Substitutions in a nanobody against an ArsR/SmtB family transcription factor

The target is a metalloregulator ArsR/SmtB family transcription factor from Alphaproteobacteria.

Target sequence: MRSLASRHRLMILCSLLGGELSVGELGERLGLTQSNLSRHLATLRDEGLVGTRRARTTIYYRITSERVLPILTELYKLFCAEGGVEQGPS

Starting nanobody, numbered sequentially along the chain: QVQLQESGGGLVQAGGSLRLSCAASGSTSSILLMGWYRQAPGKQRELVAVIRNDLTYYADSVKGRFTISRDNAKNTVYLQMDSLRPEDTAVYYCNALANLGGPKEYWGQGTQVTVSS

The predicted pose of the binder on its target:
Amino acid sequence: MRSLASRHRLMILCSLLGGELSVGELGERLGLTQSNLSRHLATLRDEGLVGTRRARTTIYYRITSERVLPILTELYKLFCAEGGVEQGPS
Amino acid sequence: QVQLQESGGGLVQAGGSLRLSCAASGSTSSILLMGWYRQAPGKQRELVAVIRNDLTYYADSVKGRFTISRDNAKNTVYLQMDSLRPEDTAVYYCNALANLGGPKEYWGQGTQVTVSS
Repeated sequence: MRSLASRHRLMILCSLLGGELSVGELGERLGLTQSNLSRHLATLRDEGLVGTRRARTTIYYRITSERVLPILTELYKLFCAEGGVEQGPS
Repeated sequence: QVQLQESGGGLVQAGGSLRLSCAASGSTSSILLMGWYRQAPGKQRELVAVIRNDLTYYADSVKGRFTISRDNAKNTVYLQMDSLRPEDTAVYYCNALANLGGPKEYWGQGTQVTVSS
């Protein structure tokens, strides 16, 4: 999946492991401009990795691909949370 | 802190079934996803299945034979193992990924599954 070669798109997927997030919430968490973030989200949608849900005037994103789960499981410890990841038992 | 307790392992004949349970306790609201790994003697630990809300993933070697499920009210994840084969013999470990003041990973103690021919 080409989306997983992008640092920004991986960080978006890591952020969505905890649940749905709006574009505004993702931008704040990742320090990305809305235009840059929207481009990444469009790519993730087109590849079928995320989906949307509308609540009133807000659009939320969530992970919808089963295939991305094992990749994020392996990468979570090393990549998605670089500031505080603890290794599991070796 | 999150604690994981596996149960349900044992000895079973090939073609038989077992159900593993993994009960989570502690800061369970911080759990992002849970899964099962297994490790046979002399082999590396391998992913068996992962569950996150309504999404599930299975290793190819167990697809169609194993089913992962979750009871959110009990904070328990199950692995139903049907059509067991001798090559399924391993120690099975429950795993949880959580965000608790930062990313955390937790493992259970493991439960032995032995499938006799």

All structures and binding effects described here are predicted, not measured.

Problem 1. In the starting design, our first reference, binder K104 forms a salt bridge with target E86. Does K to R at position 104 hurt or help predicted binding? Solution: Neither. R104 rests against E86 without the salt bridge, which suggests that the bridge is dispensable.

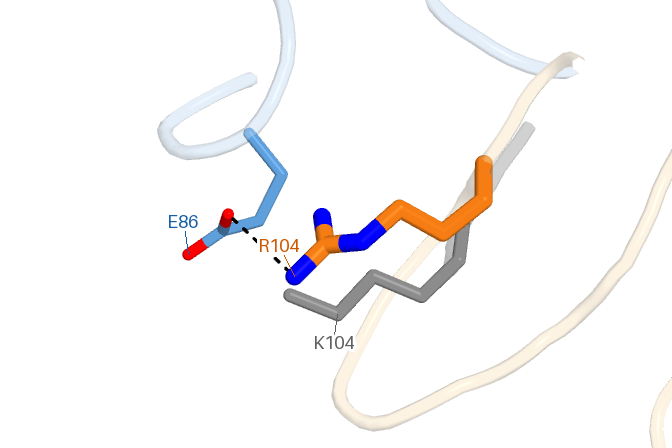
K to R at position 104 near target E86, with the old side chain gray, the new one orange and the target blue. The close-ups each come from a single predicted structure, whose polar contacts are dashed; the description keeps to bonds found in a majority of the models.

Problem 2. Binder L55 lies against target I63 and T64. What does L to Y at position 55 do to the interaction? Solution: It is predicted to loosen greatly. No reliable pose emerges, but the larger ring may not fit where leucine does.

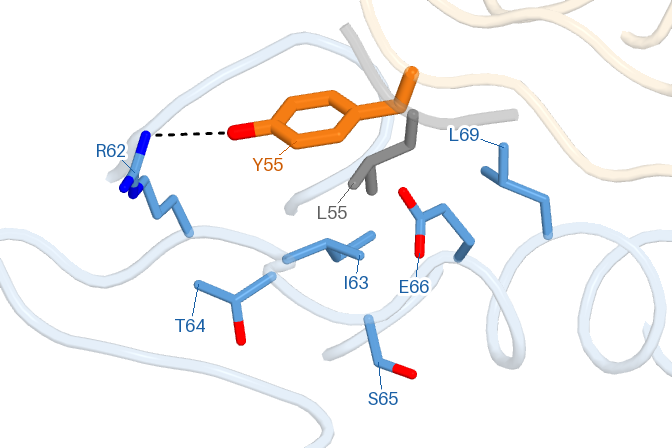
L to Y at position 55, with target I63, T64, S65 and E66.

Problem 3. Binder R52, in CDR2, hydrogen-bonds to the backbone of target L16 and L17 and touches L17 and L69. After R to W at position 52, how well is the nanobody expected to bind? Solution: Probably better, and this variant becomes the reference. W52 keeps only the L17 hydrogen bond but adds target I63 to its packing. An aromatic ring plausibly suits this nonpolar patch, outweighing some contacts lost elsewhere.

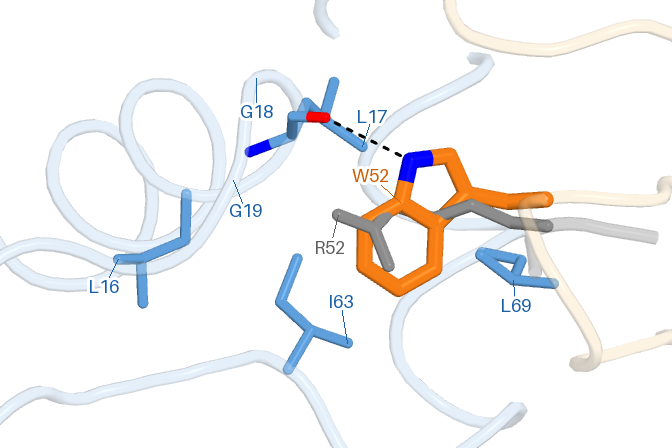
R to W at position 52, with target L16, L17, I63 and L69.

Problem 4. Binder W52 covers target L17, I63 and L69. Is W to S at position 52 likely to make the binder stickier? Solution: No, it is predicted to be less sticky. Serine retains the hydrogen bond to L17 but loses the packing, so that bond alone seems insufficient.

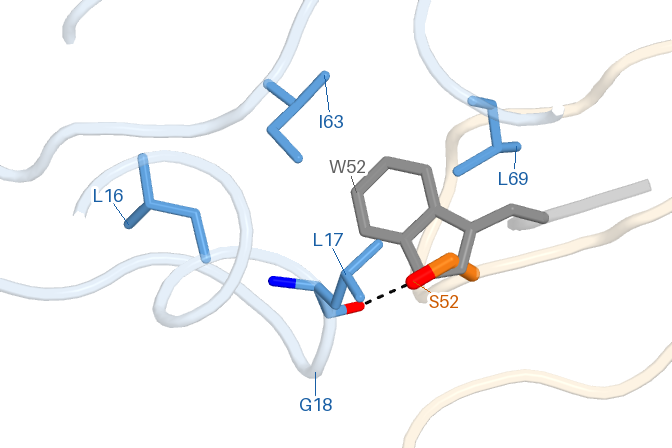
W to S at position 52, with target L17, I63 and L69.

Problem 5. Binder W52 occupies that same patch, while N53 has no steady target contact. Could W to Y at position 52, with N to R at position 53, boost affinity? Solution: Yes, predicted binding improves, and both substitutions enter the reference. Y52 keeps the packing and hydrogen-bonds to the backbone of both target L16 and L17, while R53 grazes target G19. Binder L32 and A98 regain contact with target Y76. Tyrosine's combination of ring and hydroxyl may explain the gain, but this variant cannot separate the two substitutions.

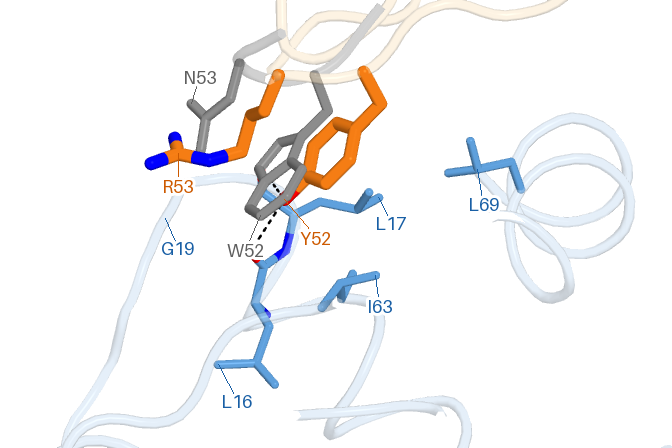
W to Y at position 52 and N to R at position 53, with target L16, L17, G19 and I63.

Problem 6. Binder V50 touches target L69 and T73. Does V to L at position 50 help or hurt computed binding? Solution: Neither. L50 also reaches target P70, but binder Y57 loses target L69 and binder P103 loses target C80, perhaps cancelling the gain.

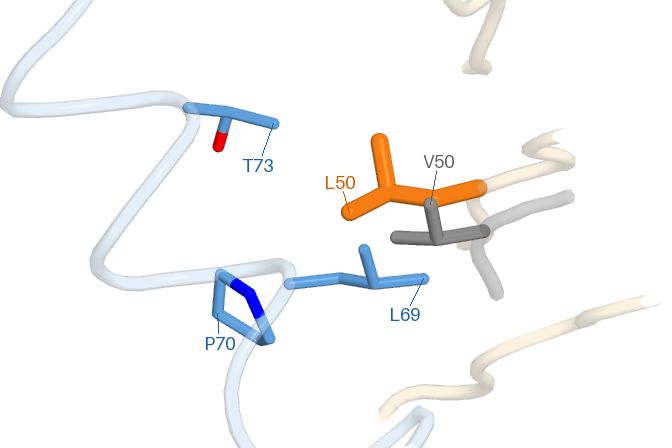
V to L at position 50, with target L69, P70 and T73.

Problem 7. Binder L32, in CDR1, sits against target L17 and Y76. What does L to F at position 32 do to the interaction? Solution: Nothing notable; the modelled interaction holds. F32 keeps both partners and adds target G18, while other contacts come and go. The site apparently has room for a ring without rewarding it.

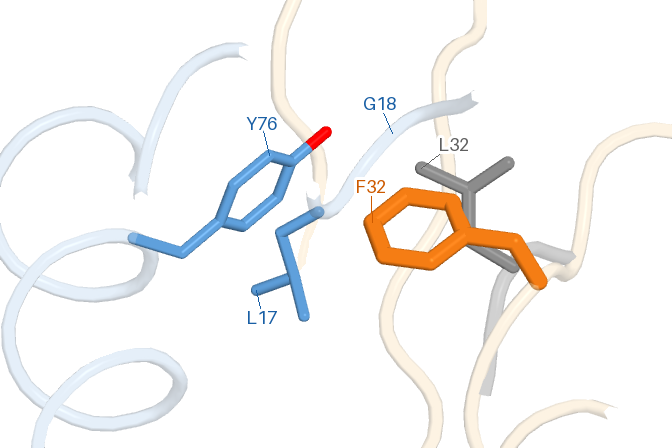
L to F at position 32, with the old binder laid onto the new pose beside target L17, G18 and Y76.

Problem 8. Binder L33 rests on target T73. After L to M at position 33, how well is the nanobody expected to bind? Solution: Probably about as well as before. M33 keeps T73 and extends to target L69 and L72, so another long nonpolar side chain seems an adequate replacement.

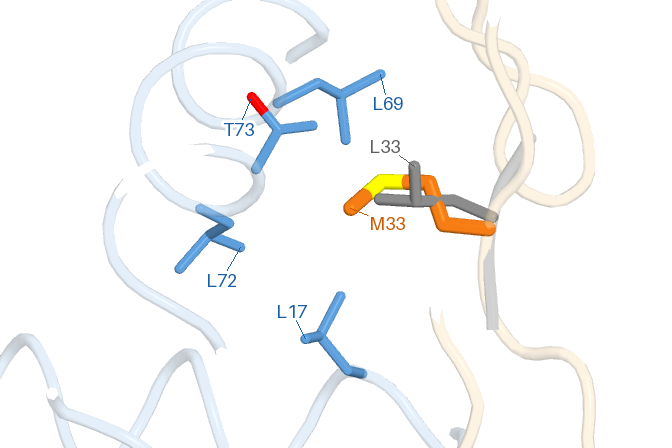
L to M at position 33, with target L69, L72 and T73.

Problem 9. Binder L32 touches target L17 and Y76, and binder R53 grazes target G19. Are L to I at position 32 and R to Q at position 53 together likely to make the binder stickier? Solution: No, predicted binding is unchanged. I32 keeps both partners and adds target G18, while Q53 brushes target R62. Arginine appears unnecessary at position 53.

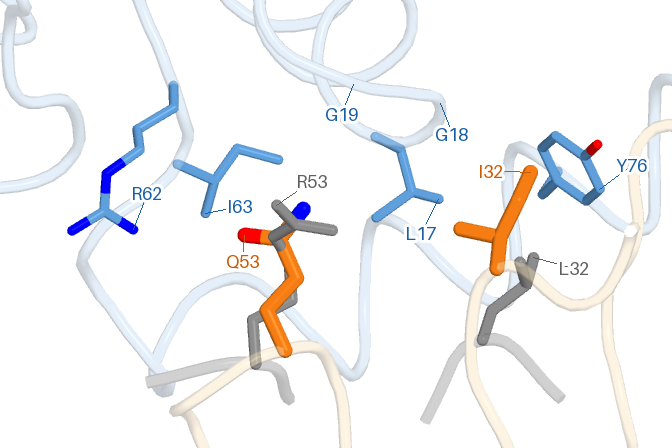
L to I at position 32 and R to Q at position 53, with target L17, G19, R62 and Y76.

Problem 10. Binder T56 only just reaches target E66. Could T to R at position 56 raise affinity? Solution: No, computed binding stays level. Despite its opposite charge, R56 likewise only skims E66, and binder E105 loses its packing against target K77.

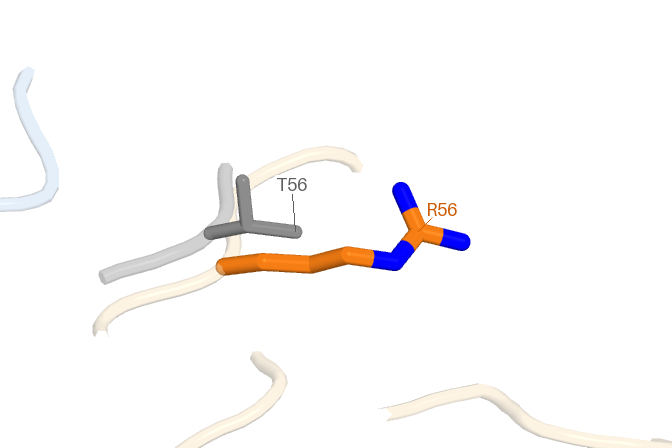
T to R at position 56, with no target residue close enough to draw.

Problem 11. Binder D54 grazes target R62, and binder Y57 lies over target L69 and P70. Does D to Y at position 54, with Y to K at position 57, hurt or help predicted binding? Solution: It hurts badly, leaving no dependable pose. Lysine may be a poor cover for this nonpolar surface, although this variant alone cannot assign the blame.

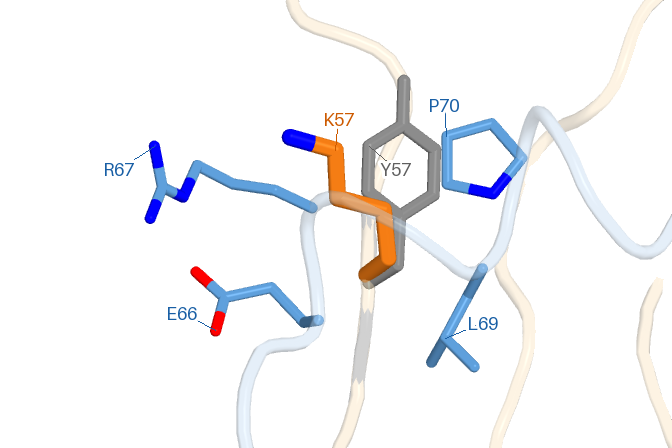
Y to K at position 57, with the variant laid onto the earlier pose near target E66, L69 and P70.

Problem 12. In the current reference, binder K104 merely brushes target Y76. What does K to A at position 104 do to the interaction? Solution: It is predicted to hold. Alanine makes the same faint contact, suggesting that lysine's length and charge contribute little.

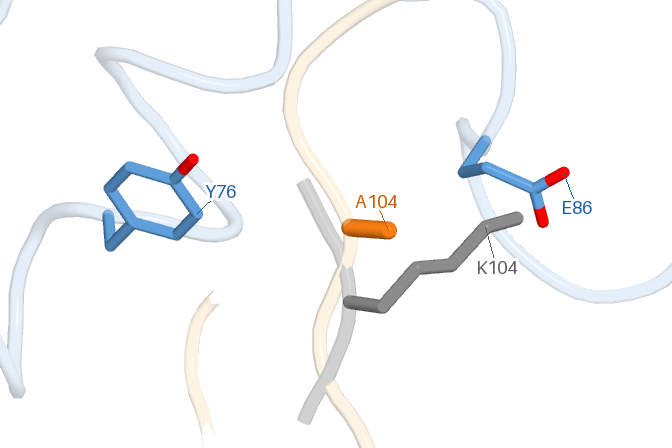
K to A at position 104, with target Y76 and E86.

Problem 13. Binder D54 has marginal contact with target R62. After D to Y at position 54 alone, how well is the nanobody expected to bind? Solution: Probably about as well as the reference. Y54 finds no steady partner. This points to the lysine at position 57 as the likely cause of the loss in variant 11.

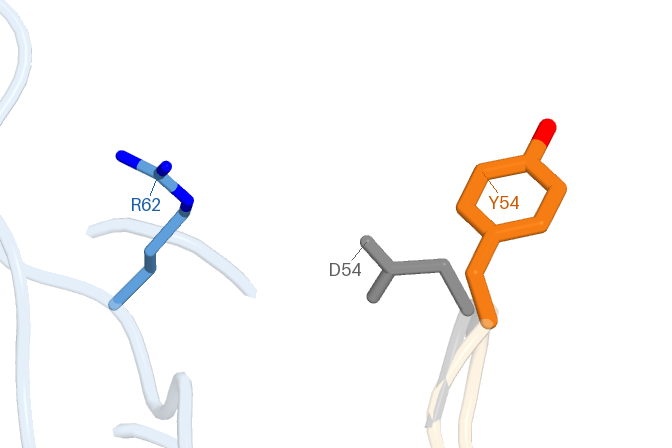
D to Y at position 54, with target R62.

Problem 14. Binder L33 leans on target T73, within a helix. Is L to N at position 33 likely to make the binder stickier? Solution: No, it is predicted to be far less sticky. N33 hardly reaches T73, the pose shifts, and the backbone of binder A98 loses its hydrogen bond to target Y76. A polar side chain apparently cannot seat the binder as leucine or methionine does.

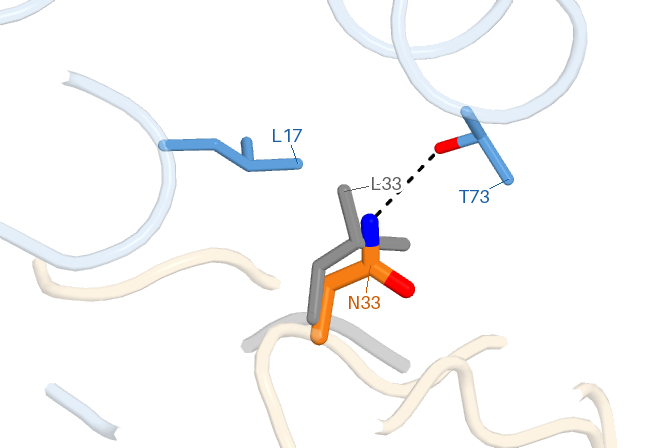
L to N at position 33, with target L17 and T73.

Problem 15. Binder L33 touches target T73, and binder E105, in CDR3, forms a salt bridge with target K77. Could L to V at position 33, with E to H at position 105, boost affinity? Solution: No, modelled binding falls sharply. In a shifted pose, V33 only grazes target L17 and T73, while H105 trades the salt bridge for packing against T73 and a hydrogen bond to its backbone. Binder A98 again loses its hydrogen bond. Either substitution, or both, could be responsible.

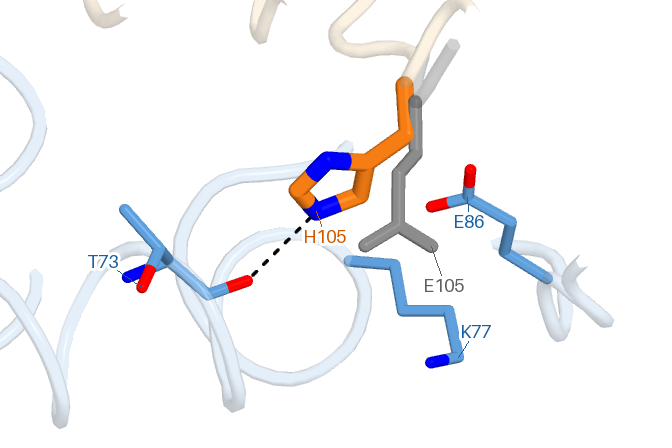
E to H at position 105, with target T73, K77 and E86.

Problem 16. Binder Y52 hydrogen-bonds to target L16 and L17 and covers L17, I63 and L69. Does Y to R at position 52 help or hurt predicted binding? Solution: It hurts greatly. Arginine keeps the hydrogen bonds but loses I63, and binder L55 and P103 also give up some packing. This isolates position 52 and supports the inference that the ring matters.

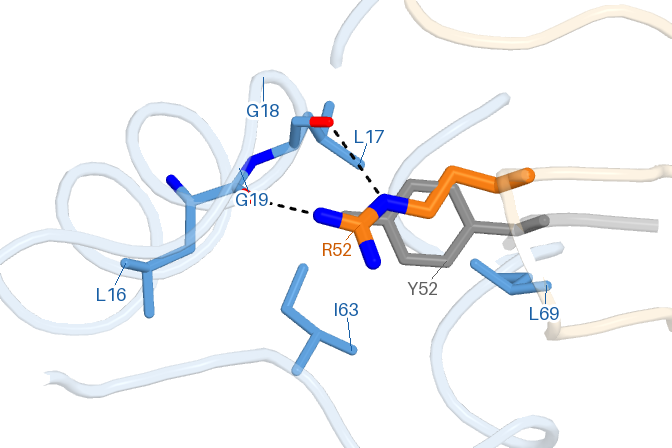
Y to R at position 52, with target L16, L17, I63 and L69.

Problem 17. Binder K104 lightly touches target Y76. What does K to M at position 104 do to the interaction? Solution: Nothing notable is predicted. M104 is just as peripheral, consistent with the tolerance for arginine and alanine here.

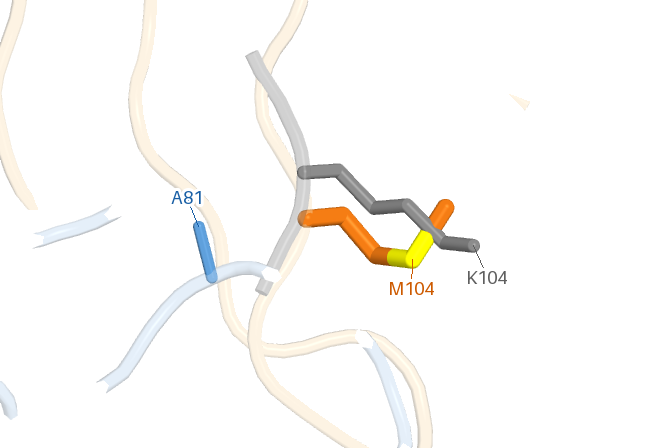
K to M at position 104, with target A81.

Problem 18. Binder Y52 covers target L17, I63 and L69, and binder Y57 covers target L69 and P70. After Y to V at position 52 and Y to L at position 57, how well is the nanobody expected to bind? Solution: Probably far less well. With no trustworthy pose, contacts cannot explain the loss, but smaller aliphatic side chains may leave either patch poorly covered.

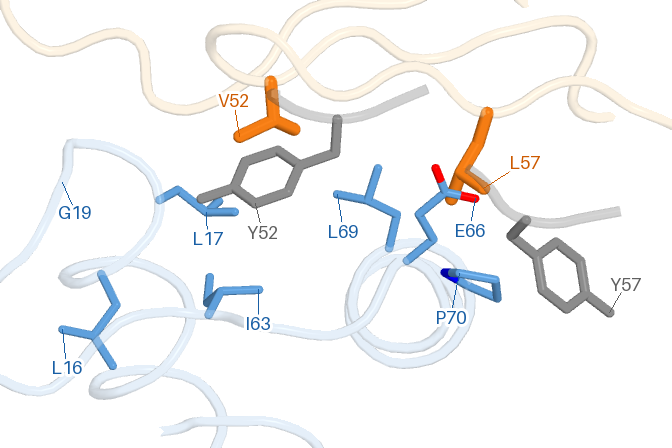
Y to V at position 52 and Y to L at position 57, with target L17, I63, L69 and P70.

Problem 19. Binder L33 rests on target T73, and binder D54 skims target R62. Are L to V at position 33 and D to Y at position 54 together likely to make the binder stickier? Solution: No, it is predicted to be less sticky. V33 still contacts T73 and Y54 brushes target R62, I63 and T64, so the contacts offer no clear explanation. Because Y54 alone is neutral, the shorter valine is the likelier cause.

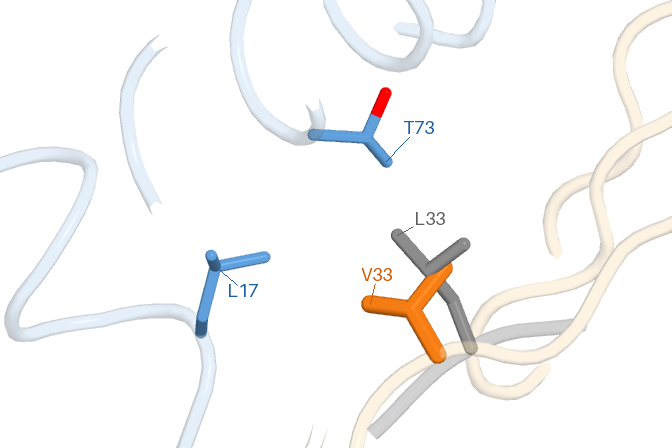
L to V at position 33, with target L17 and T73.

The best design overall is variant 5, which differs from the start by R to Y at position 52 and N to R at position 53. It is predicted to bind far better than the start, with a confidently modelled interface.

Final sequence: QVQLQESGGGLVQAGGSLRLSCAASGSTSSILLMGWYRQAPGKQRELVAVIYRDLTYYADSVKGRFTISRDNAKNTVYLQMDSLRPEDTAVYYCNALANLGGPKEYWGQGTQVTVSS

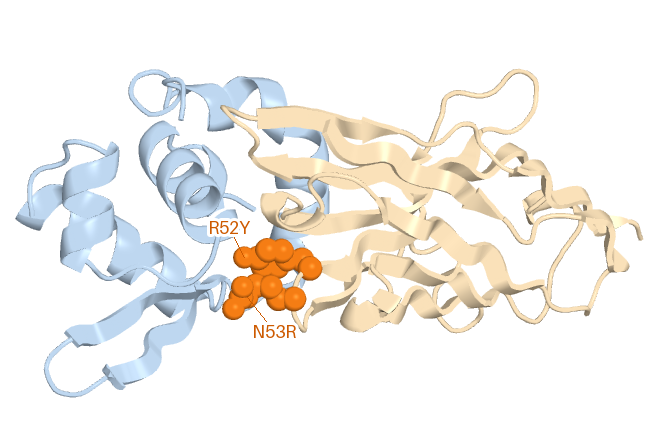
The final complex, with the target pale blue, the binder pale orange and the side chains that differ from the start as orange spheres.

The predictions favor a binder that covers the target's nonpolar surface around L17, I63, L69 and P70. The clearest preference is for an aromatic residue at binder position 52, with tyrosine also hydrogen-bonding to the backbone of target L16 and L17. They also favor leucine or methionine at position 33 against target T73, leucine at 55 along target I63 to E66, and probably tyrosine at 57 over target L69 and P70. In CDR3, the hydrogen bond from A98 to target Y76 and the salt bridge from E105 to target K77 seem worth keeping, although neither is tested alone.

Binder positions 32, 50, 53, 54, 56 and 104 accept substitutions with no clear predicted gain. The predictions disfavor serine or arginine at 52, tyrosine at 55 and asparagine at 33. On the evidence of paired substitutions, valine at 33, lysine at 57 and the joint removal of the rings at 52 and 57 are also best avoided.